Target, Metal-dependent hydrolase (Terrabacteria group; the sequence may be one domain of it): MRVRDHVVLSTAGAALASPWAGRRVLASWAGGVLIDADHFLWFCVRERSLNPLAAIRLFNEAEAPSHSATRLLHSPVALLLAFLLGTRRPLATYVALGMAVHVAIDAGHRARLNVARSTALRRDGHVCRSCGAREGAIAAHLWRQPALLPSYDTSNFVSLCSACHATAHARAGSWTPPAISGAAA
Starting binder, a 71-residue minibinder: MSAQERRLAALMRERGFSEEDVRKAVFIFGEVAGDNPDPPYSKLLEFLRRVRRALPRPVSREDAAAIFYGA

Predicted starting complex, target first:
């Protein structure tokens, strides 16, 4: 998910939980929002830049890097260490809960996108909707993204062969599917 | 190895790449695309650039695109 989506969701969760949790909600909010500091650290090393706005823009774009070096604080080890610290510093337990919620939201987002992609492939009969190819690798391409929060609507996906998939990415921003009129068409 | 990396390896073997070349390309793919099932075009260009540098045989943009977006 984008960094801004986590800020929105963590802030909303903190507001809803604040009558019961007090200062603990701030610790959980901090855990859920600042866990993405691992992205900034990777950005600083890789891009040799300390510009936080550039890092935020990179990790809010569709081309955001997503591998273990960008997600060091998202690891099971990082979560375990945070909870272990909570046995000595109780506020760290609430930071770790915020981190765990963030990781769970990320996992849920990926799972729902994968379901949407699979549904789009079935809708399209595993056929490229741009050129009609039935052979080779056919993948569901996300051609339209909602502005604020993710949508898992299958209409945002279109099945493409590798060649048409490359064309769609090469013309991102101006490319639209030629035959998307609804899943069943 | 991820499902994407296995598919990438299979596509390369179909095109006659050696196992050494497949290993190098799988490593490059993991760094460039990670677990992203729908990477942007700039990632394809980065993959192509790194693969051309690492592999002894020439790799066309068409082959790279088929391998990269077929994974």

All structures and binding outcomes described here are computed by a structure prediction model, not measured in an experiment.

## Step 1: Gly30, Ala33 and Pro39

Three edits go in together: proline in place of Gly30 and leucine in place of Ala33, both in the binder's helix 2, and glutamine in place of Pro39, in the loop before helix 3. The combination is predicted to be very harmful, and the starting design stays the parent. In the parent, Gly30 lies at the edge of the target's His67 and Ala33 at the edge of Ser66, while the backbone of Pro39 hydrogen-bonds to His169. With the edits, the binder no longer settles into a trustworthy pose. Because the three arrive together, the fall cannot be pinned on any one of them.

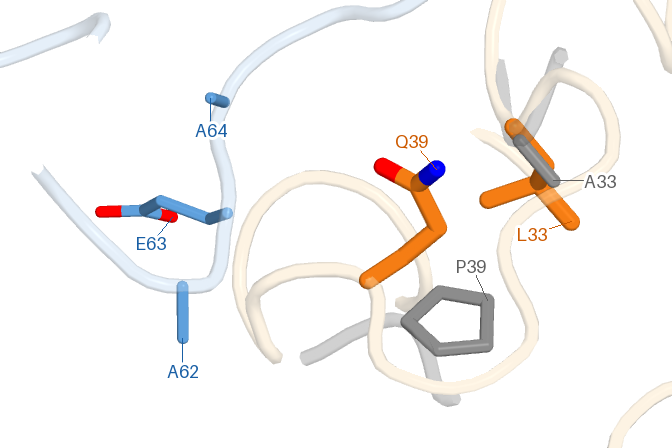
Close-up of glutamine in place of Pro39 and leucine in place of Ala33, laid onto the parent's pose, with the old side chains gray, the new ones orange and target residues Ala62, Glu63 and Ala64 blue. These views use one predicted model apiece and draw its polar contacts as dashes; some don't hold up in repeat predictions, and the text doesn't count them.

## Step 2: Asp38

The edit is glycine in place of Asp38, in the same binder loop. Predicted affinity falls steeply, so the parent is unchanged. Asp38 hydrogen-bonds to three target histidines, His141, His165 and His169, and to the backbone of Leu142, and it also packs against His141. Glycine has no side chain to do any of this, and the prediction loses its confident pose. The likely reason is the loss of a polar, acidic group from a pocket lined with histidines.

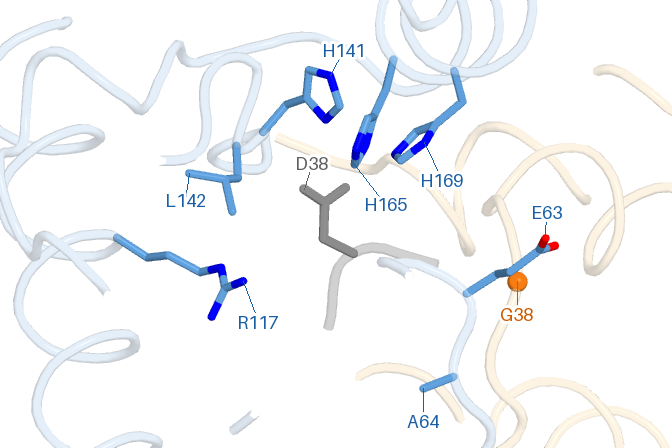
Close-up of glycine in place of Asp38, laid onto the parent's pose, with target residues Glu63, Ala64, Arg117, His141, Leu142, His165 and His169.

## Step 3: Pro40

The edit is serine in place of Pro40, at the end of the loop that leads into helix 3. It is predicted to be harmless, with affinity about level, and it is not carried forward. Pro40 packs against the target's Ala62 and Glu63. Serine instead hydrogen-bonds to Glu63 through both its backbone and its side chain, and the binder's Asn36 also bonds to Glu63. Tyr69 gains a backbone hydrogen bond to His165 but gives up its packing on Ser162. Gains and losses may simply offset one another.

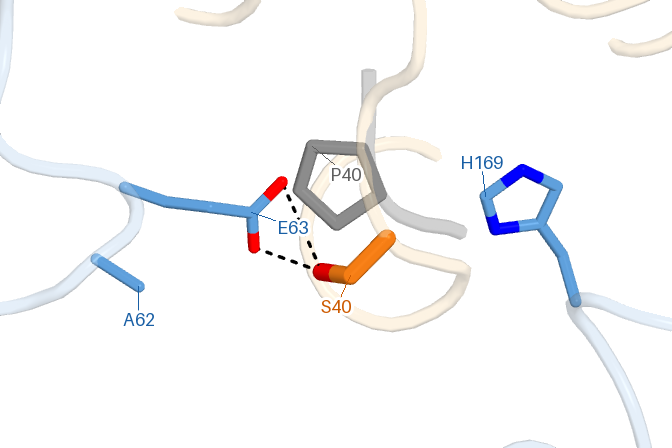
Close-up of serine in place of Pro40, with target residues Ala62, Glu63 and His169.

## Step 4: Lys43

The edit is leucine in place of Lys43, in helix 3. Predicted affinity rises, and the edited design becomes the parent. Lys43 only grazes the target's Glu63, whereas Leu43 packs against it. Elsewhere, Tyr69 gains a backbone hydrogen bond to His165, while Asp38 loses its packing on His141 and Tyr69 its packing on Ser162. These contacts explain the gain only in part: swapping a positive charge for a greasy side chain beside an acidic residue is not an obvious improvement.

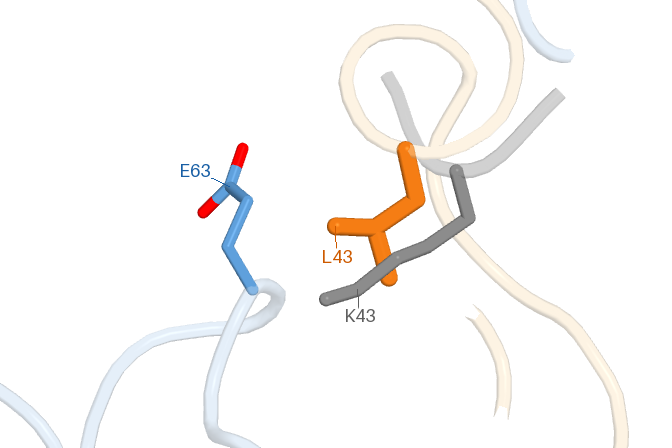
Close-up of leucine in place of Lys43, with target residue Glu63.

## Step 5: Glu31

The edit is leucine in place of Glu31, in helix 2. It is predicted to be harmful, and the parent, with Leu43, stays. Glu31 sits at the margin of the target's His67; Leu31 gains a backbone hydrogen bond to that residue, and Leu43 now packs on Pro65. Against this, Asp35 loses both of its hydrogen bonds to Ser66, one from its backbone and one from its side chain, and Asp38 comes close to Glu63, a residue of like charge. That lost polar bonding probably outweighs the new contacts.

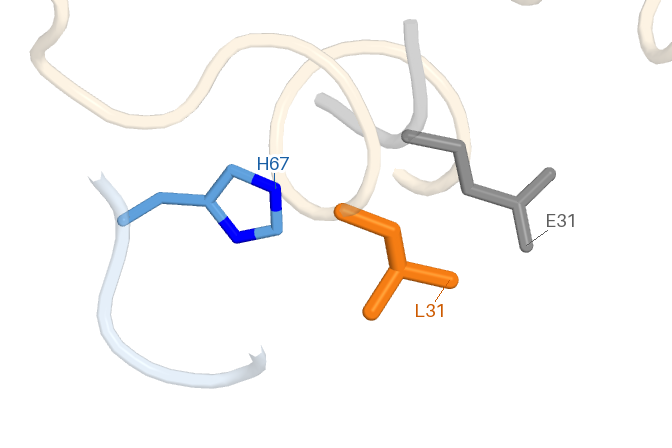
Close-up of leucine in place of Glu31, with target residue His67.

## Step 6: Ser42

The edit is glutamate in place of Ser42, in helix 3. Predicted affinity falls, and the parent is kept. Ser42 hydrogen-bonds to the target's Glu63; Glu42 holds no lasting contact with the target. Asp35 again loses its two hydrogen bonds to Ser66, and Pro40 no longer packs on Ala62. A plausible reason is repulsion, since the edit sets a second negative charge near Glu63.

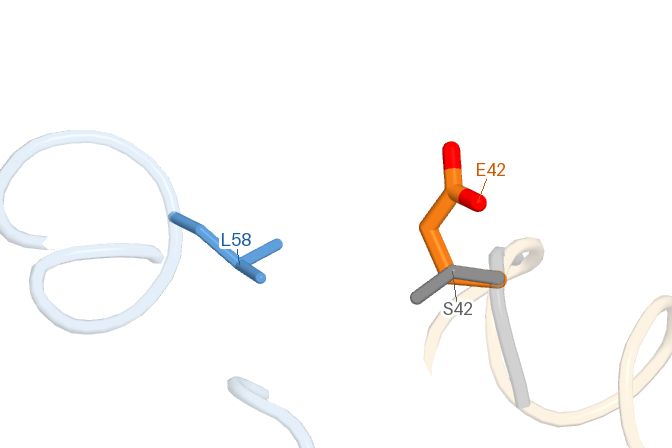
Close-up of glutamate in place of Ser42, with the old binder laid onto the new pose and target residue Leu58.

## Step 7: Ala71

The edit is tryptophan in place of Ala71, the binder's last residue. It is predicted to be very harmful, and the parent stands. Ala71 lies just within reach of the target's Ala137 and Ala139. With tryptophan there, no reliable placement of the binder emerges. The side chain is far larger than alanine's, so crowding is a reasonable guess, though without a dependable pose it remains one.

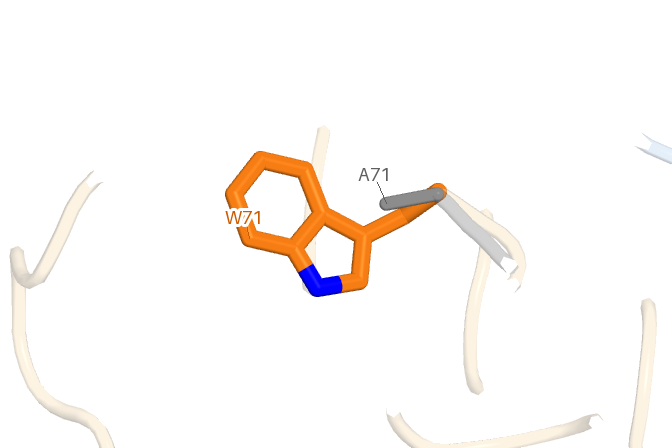
Close-up of tryptophan in place of Ala71, with no target residue close enough to be drawn.

## Step 8: Ala65

The edit is isoleucine in place of Ala65, in helix 4. Predicted affinity rises, and the parent now carries both Leu43 and Ile65. Ala65 only skims the target's Ser162 and Ala166; Ile65 packs against both. Asp38 regains its packing on His141 and Tyr69 its packing on Ser162, at the cost of Tyr69's backbone hydrogen bond to His165. The larger nonpolar side chain probably fills space that alanine leaves open.

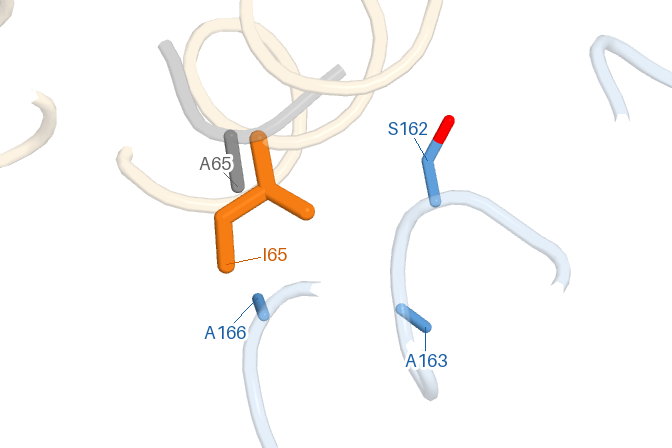
Close-up of isoleucine in place of Ala65, with target residues Ser162, Ala163 and Ala166.

## Step 9: Pro40 again

Serine in place of Pro40 is tried once more, now on the parent with Leu43 and Ile65. The edit is again predicted to be harmless, and the parent does not change. Both residues pack on the target's Glu63, and no other contact shifts. This matches the result on the starting design: the site appears to accept either of these small residues.

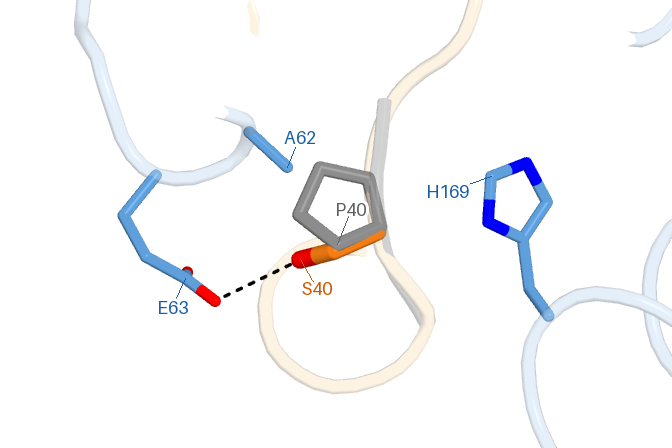
Close-up of serine in place of Pro40, with target residues Ala62, Glu63 and His169.

## Step 10: Gly70

The edit is aspartate in place of Gly70, near the end of helix 4. Predicted affinity falls, and the parent remains. Gly70 lies near the target's Ala137 and Ser162, and Asp70 packs on Ala137. The new pose even gains salt bridges, from the binder's Glu31 to Arg46 and from its Asp35 to Arg71, while Asp38 loses packing on His141 and Tyr69 on Ser162. The contacts do not account for the fall, as the same two packing losses accompany the rise in step 4.

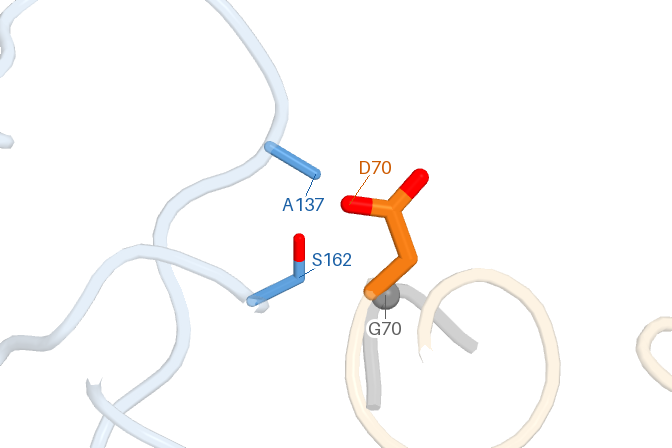
Close-up of aspartate in place of Gly70, with target residues Ala137 and Ser162.

## Step 11: Pro40 to leucine

The edit is leucine in place of Pro40. Predicted affinity drops sharply, and the parent is retained. Pro40 packs on the target's Glu63, but with leucine the binder has no dependable pose. Serine is tolerated here twice, so the site does not depend on proline itself; the bulk and greasiness of leucine beside an acidic residue may be the problem.

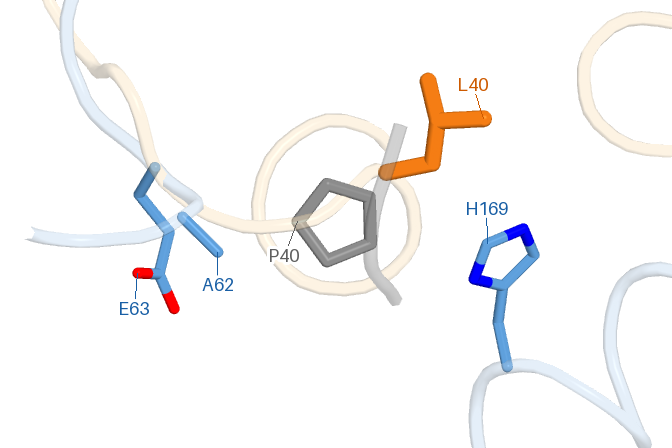
Close-up of leucine in place of Pro40, laid onto the parent's pose, with target residues Ala62, Glu63 and His169.

## Step 12: Tyr41, Ser42 and Tyr69

Three edits are combined: leucine in place of Tyr41 and lysine in place of Ser42, both in helix 3, and phenylalanine in place of Tyr69, in helix 4. Together they are predicted to be very harmful, so the parent persists. Tyr41 packs on the target's Ala166, His169 and Ala170; Ser42 hydrogen-bonds to Glu63; Tyr69 packs on Ser162, His165, Ala166 and His169. The edited binder finds no convincing pose. The set touches two well-packed tyrosines at once, and which change does the damage is unknown.

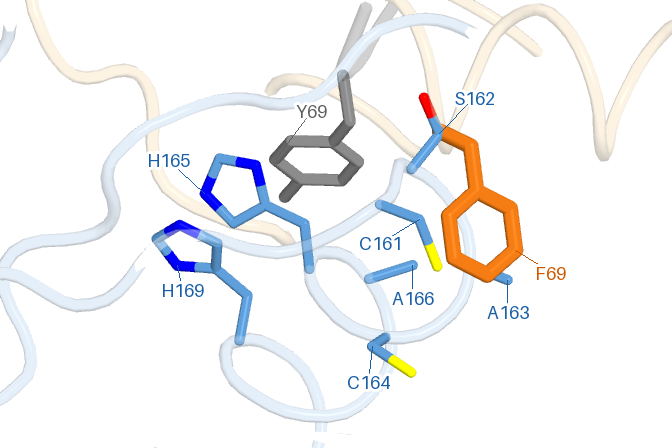
Close-up of phenylalanine in place of Tyr69, laid onto the parent's pose, with target residues Cys161, Ser162, Ala163, Cys164, His165, Ala166 and His169.

## Step 13: Glu14, Glu31 and Leu43

The edits are lysine in place of Glu14, in helix 1, phenylalanine in place of Glu31, in helix 2, and methionine in place of Leu43, in helix 3. Predicted affinity holds steady, and the parent is not replaced. The binder adopts a different pose, in which Phe31 packs on the target's Trp42, Pro65 and His67, and Met43 on Ala137, Ala139 and Ser162. Residue 14 holds no lasting contact before or after. The added packing brings no predicted gain, and the separate effects cannot be told apart.

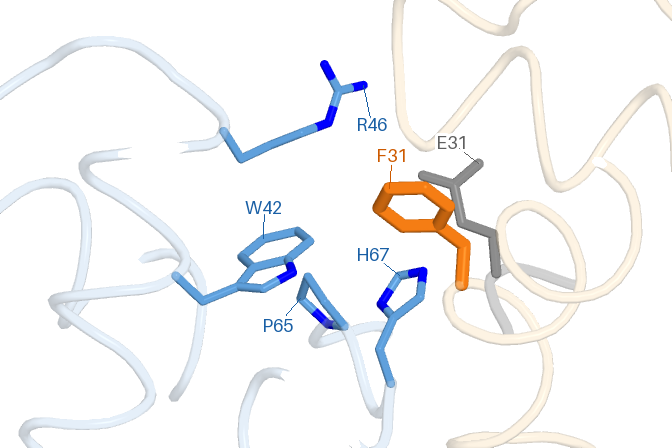
Close-up of phenylalanine in place of Glu31, with the old binder laid onto the new pose and target residues Trp42, Arg46, Pro65 and His67.

## Step 14: Ser42 to alanine

The edit is alanine in place of Ser42. It is predicted to be harmless, and the parent carries on as before. Ser42's hydrogen bond to the target's Glu63 disappears, and Ala42 makes no lasting contact of its own. That bond therefore seems to add little, which suggests that the glutamate of step 6 suffers from what it brings rather than from what it removes.

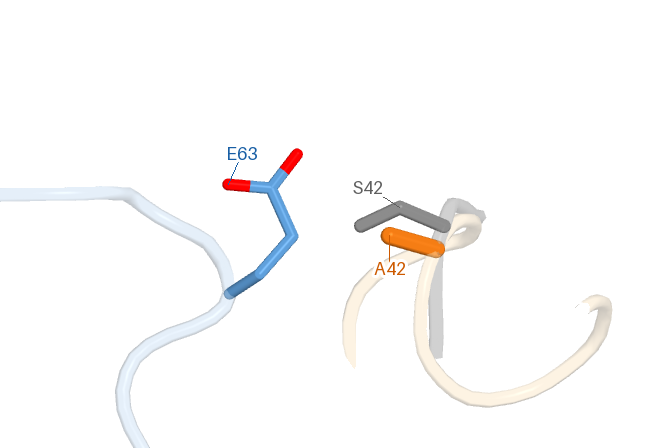
Close-up of alanine in place of Ser42, with target residue Glu63.

## Step 15: Pro40, Leu43 and Pro56

The edits are serine in place of Pro40, aspartate in place of Leu43 and serine in place of Pro56, which lies in a loop away from the target. Predicted affinity rises strongly, and this design becomes the parent. Leu43 has no lasting contact in the previous pose. Asp43 packs on the target's Pro65 and Ser66, and its side chain hydrogen-bonds to Ser66 and to the backbones of Ser66 and His67. The binder shifts: Leu11 now packs on Ala137, and Glu31 packs on Ser68 and bonds to it backbone to backbone, while Asp35 loses its bonds to Ser66 and Pro37 its packing on Arg117. Serine at position 40 alone changes nothing on this same background, so Asp43 is the likelier source of the gain, but Ser56 is never tested separately.

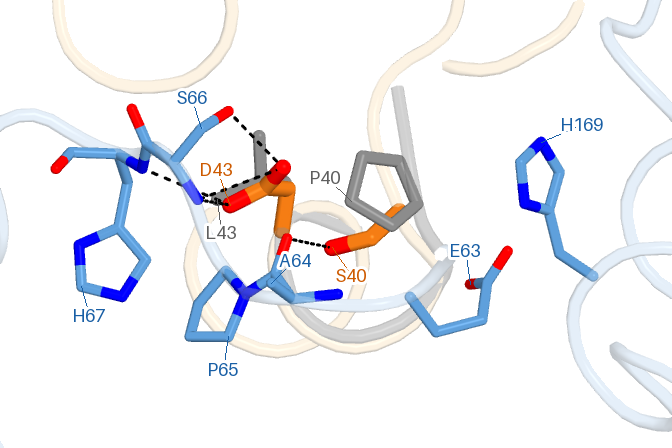
Close-up of aspartate in place of Leu43 and serine in place of Pro40, with the old binder laid onto the new pose and target residues Glu63, Ala64, Pro65, Ser66, His67 and His169.

## The best design and what the target wants

The overall best design is the product of step 15, with a predicted affinity far above the start's: MSAQERRLAALMRERGFSEEDVRKAVFIFGEVAGDNPDPSYSDLLEFLRRVRRALSRPVSREDAIAIFYGA

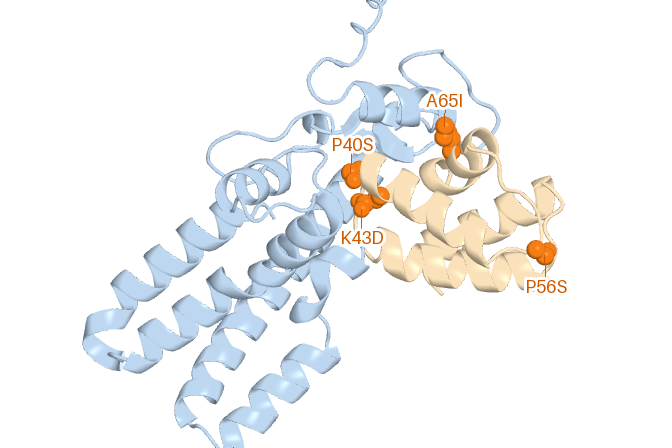
The whole final complex, with the target pale blue, the binder pale orange and the side chains that differ from the start shown as orange spheres.

The predictions favor a binder that keeps an acidic side chain at position 38, facing the target's His141, His165 and His169; removing it is very costly. Position 43 favors a side chain that engages the Pro65 to His67 loop. Leucine improves on lysine there, and polar, acidic aspartate looks better still, though it is tested only in company.

Position 65 wants a nonpolar side chain large enough to pack on Ser162 and Ala166. Tyr41 and Tyr69 pack on the helix that includes His169 and are best kept, although only a combined edit tests them. In the final pose, Asp35 also forms a salt bridge with the target's Arg110, a contact worth preserving but not itself tested.

Near the target's Glu63, the predictions favor small residues: proline or serine at 40, serine or alanine at 42. Leucine at 40 and an added negative charge at 42 are best avoided. So are tryptophan at 71 and aspartate at 70, even though the contacts leave the second unexplained. At 31, leucine is unfavorable, while phenylalanine is tolerated only alongside other edits and a changed pose.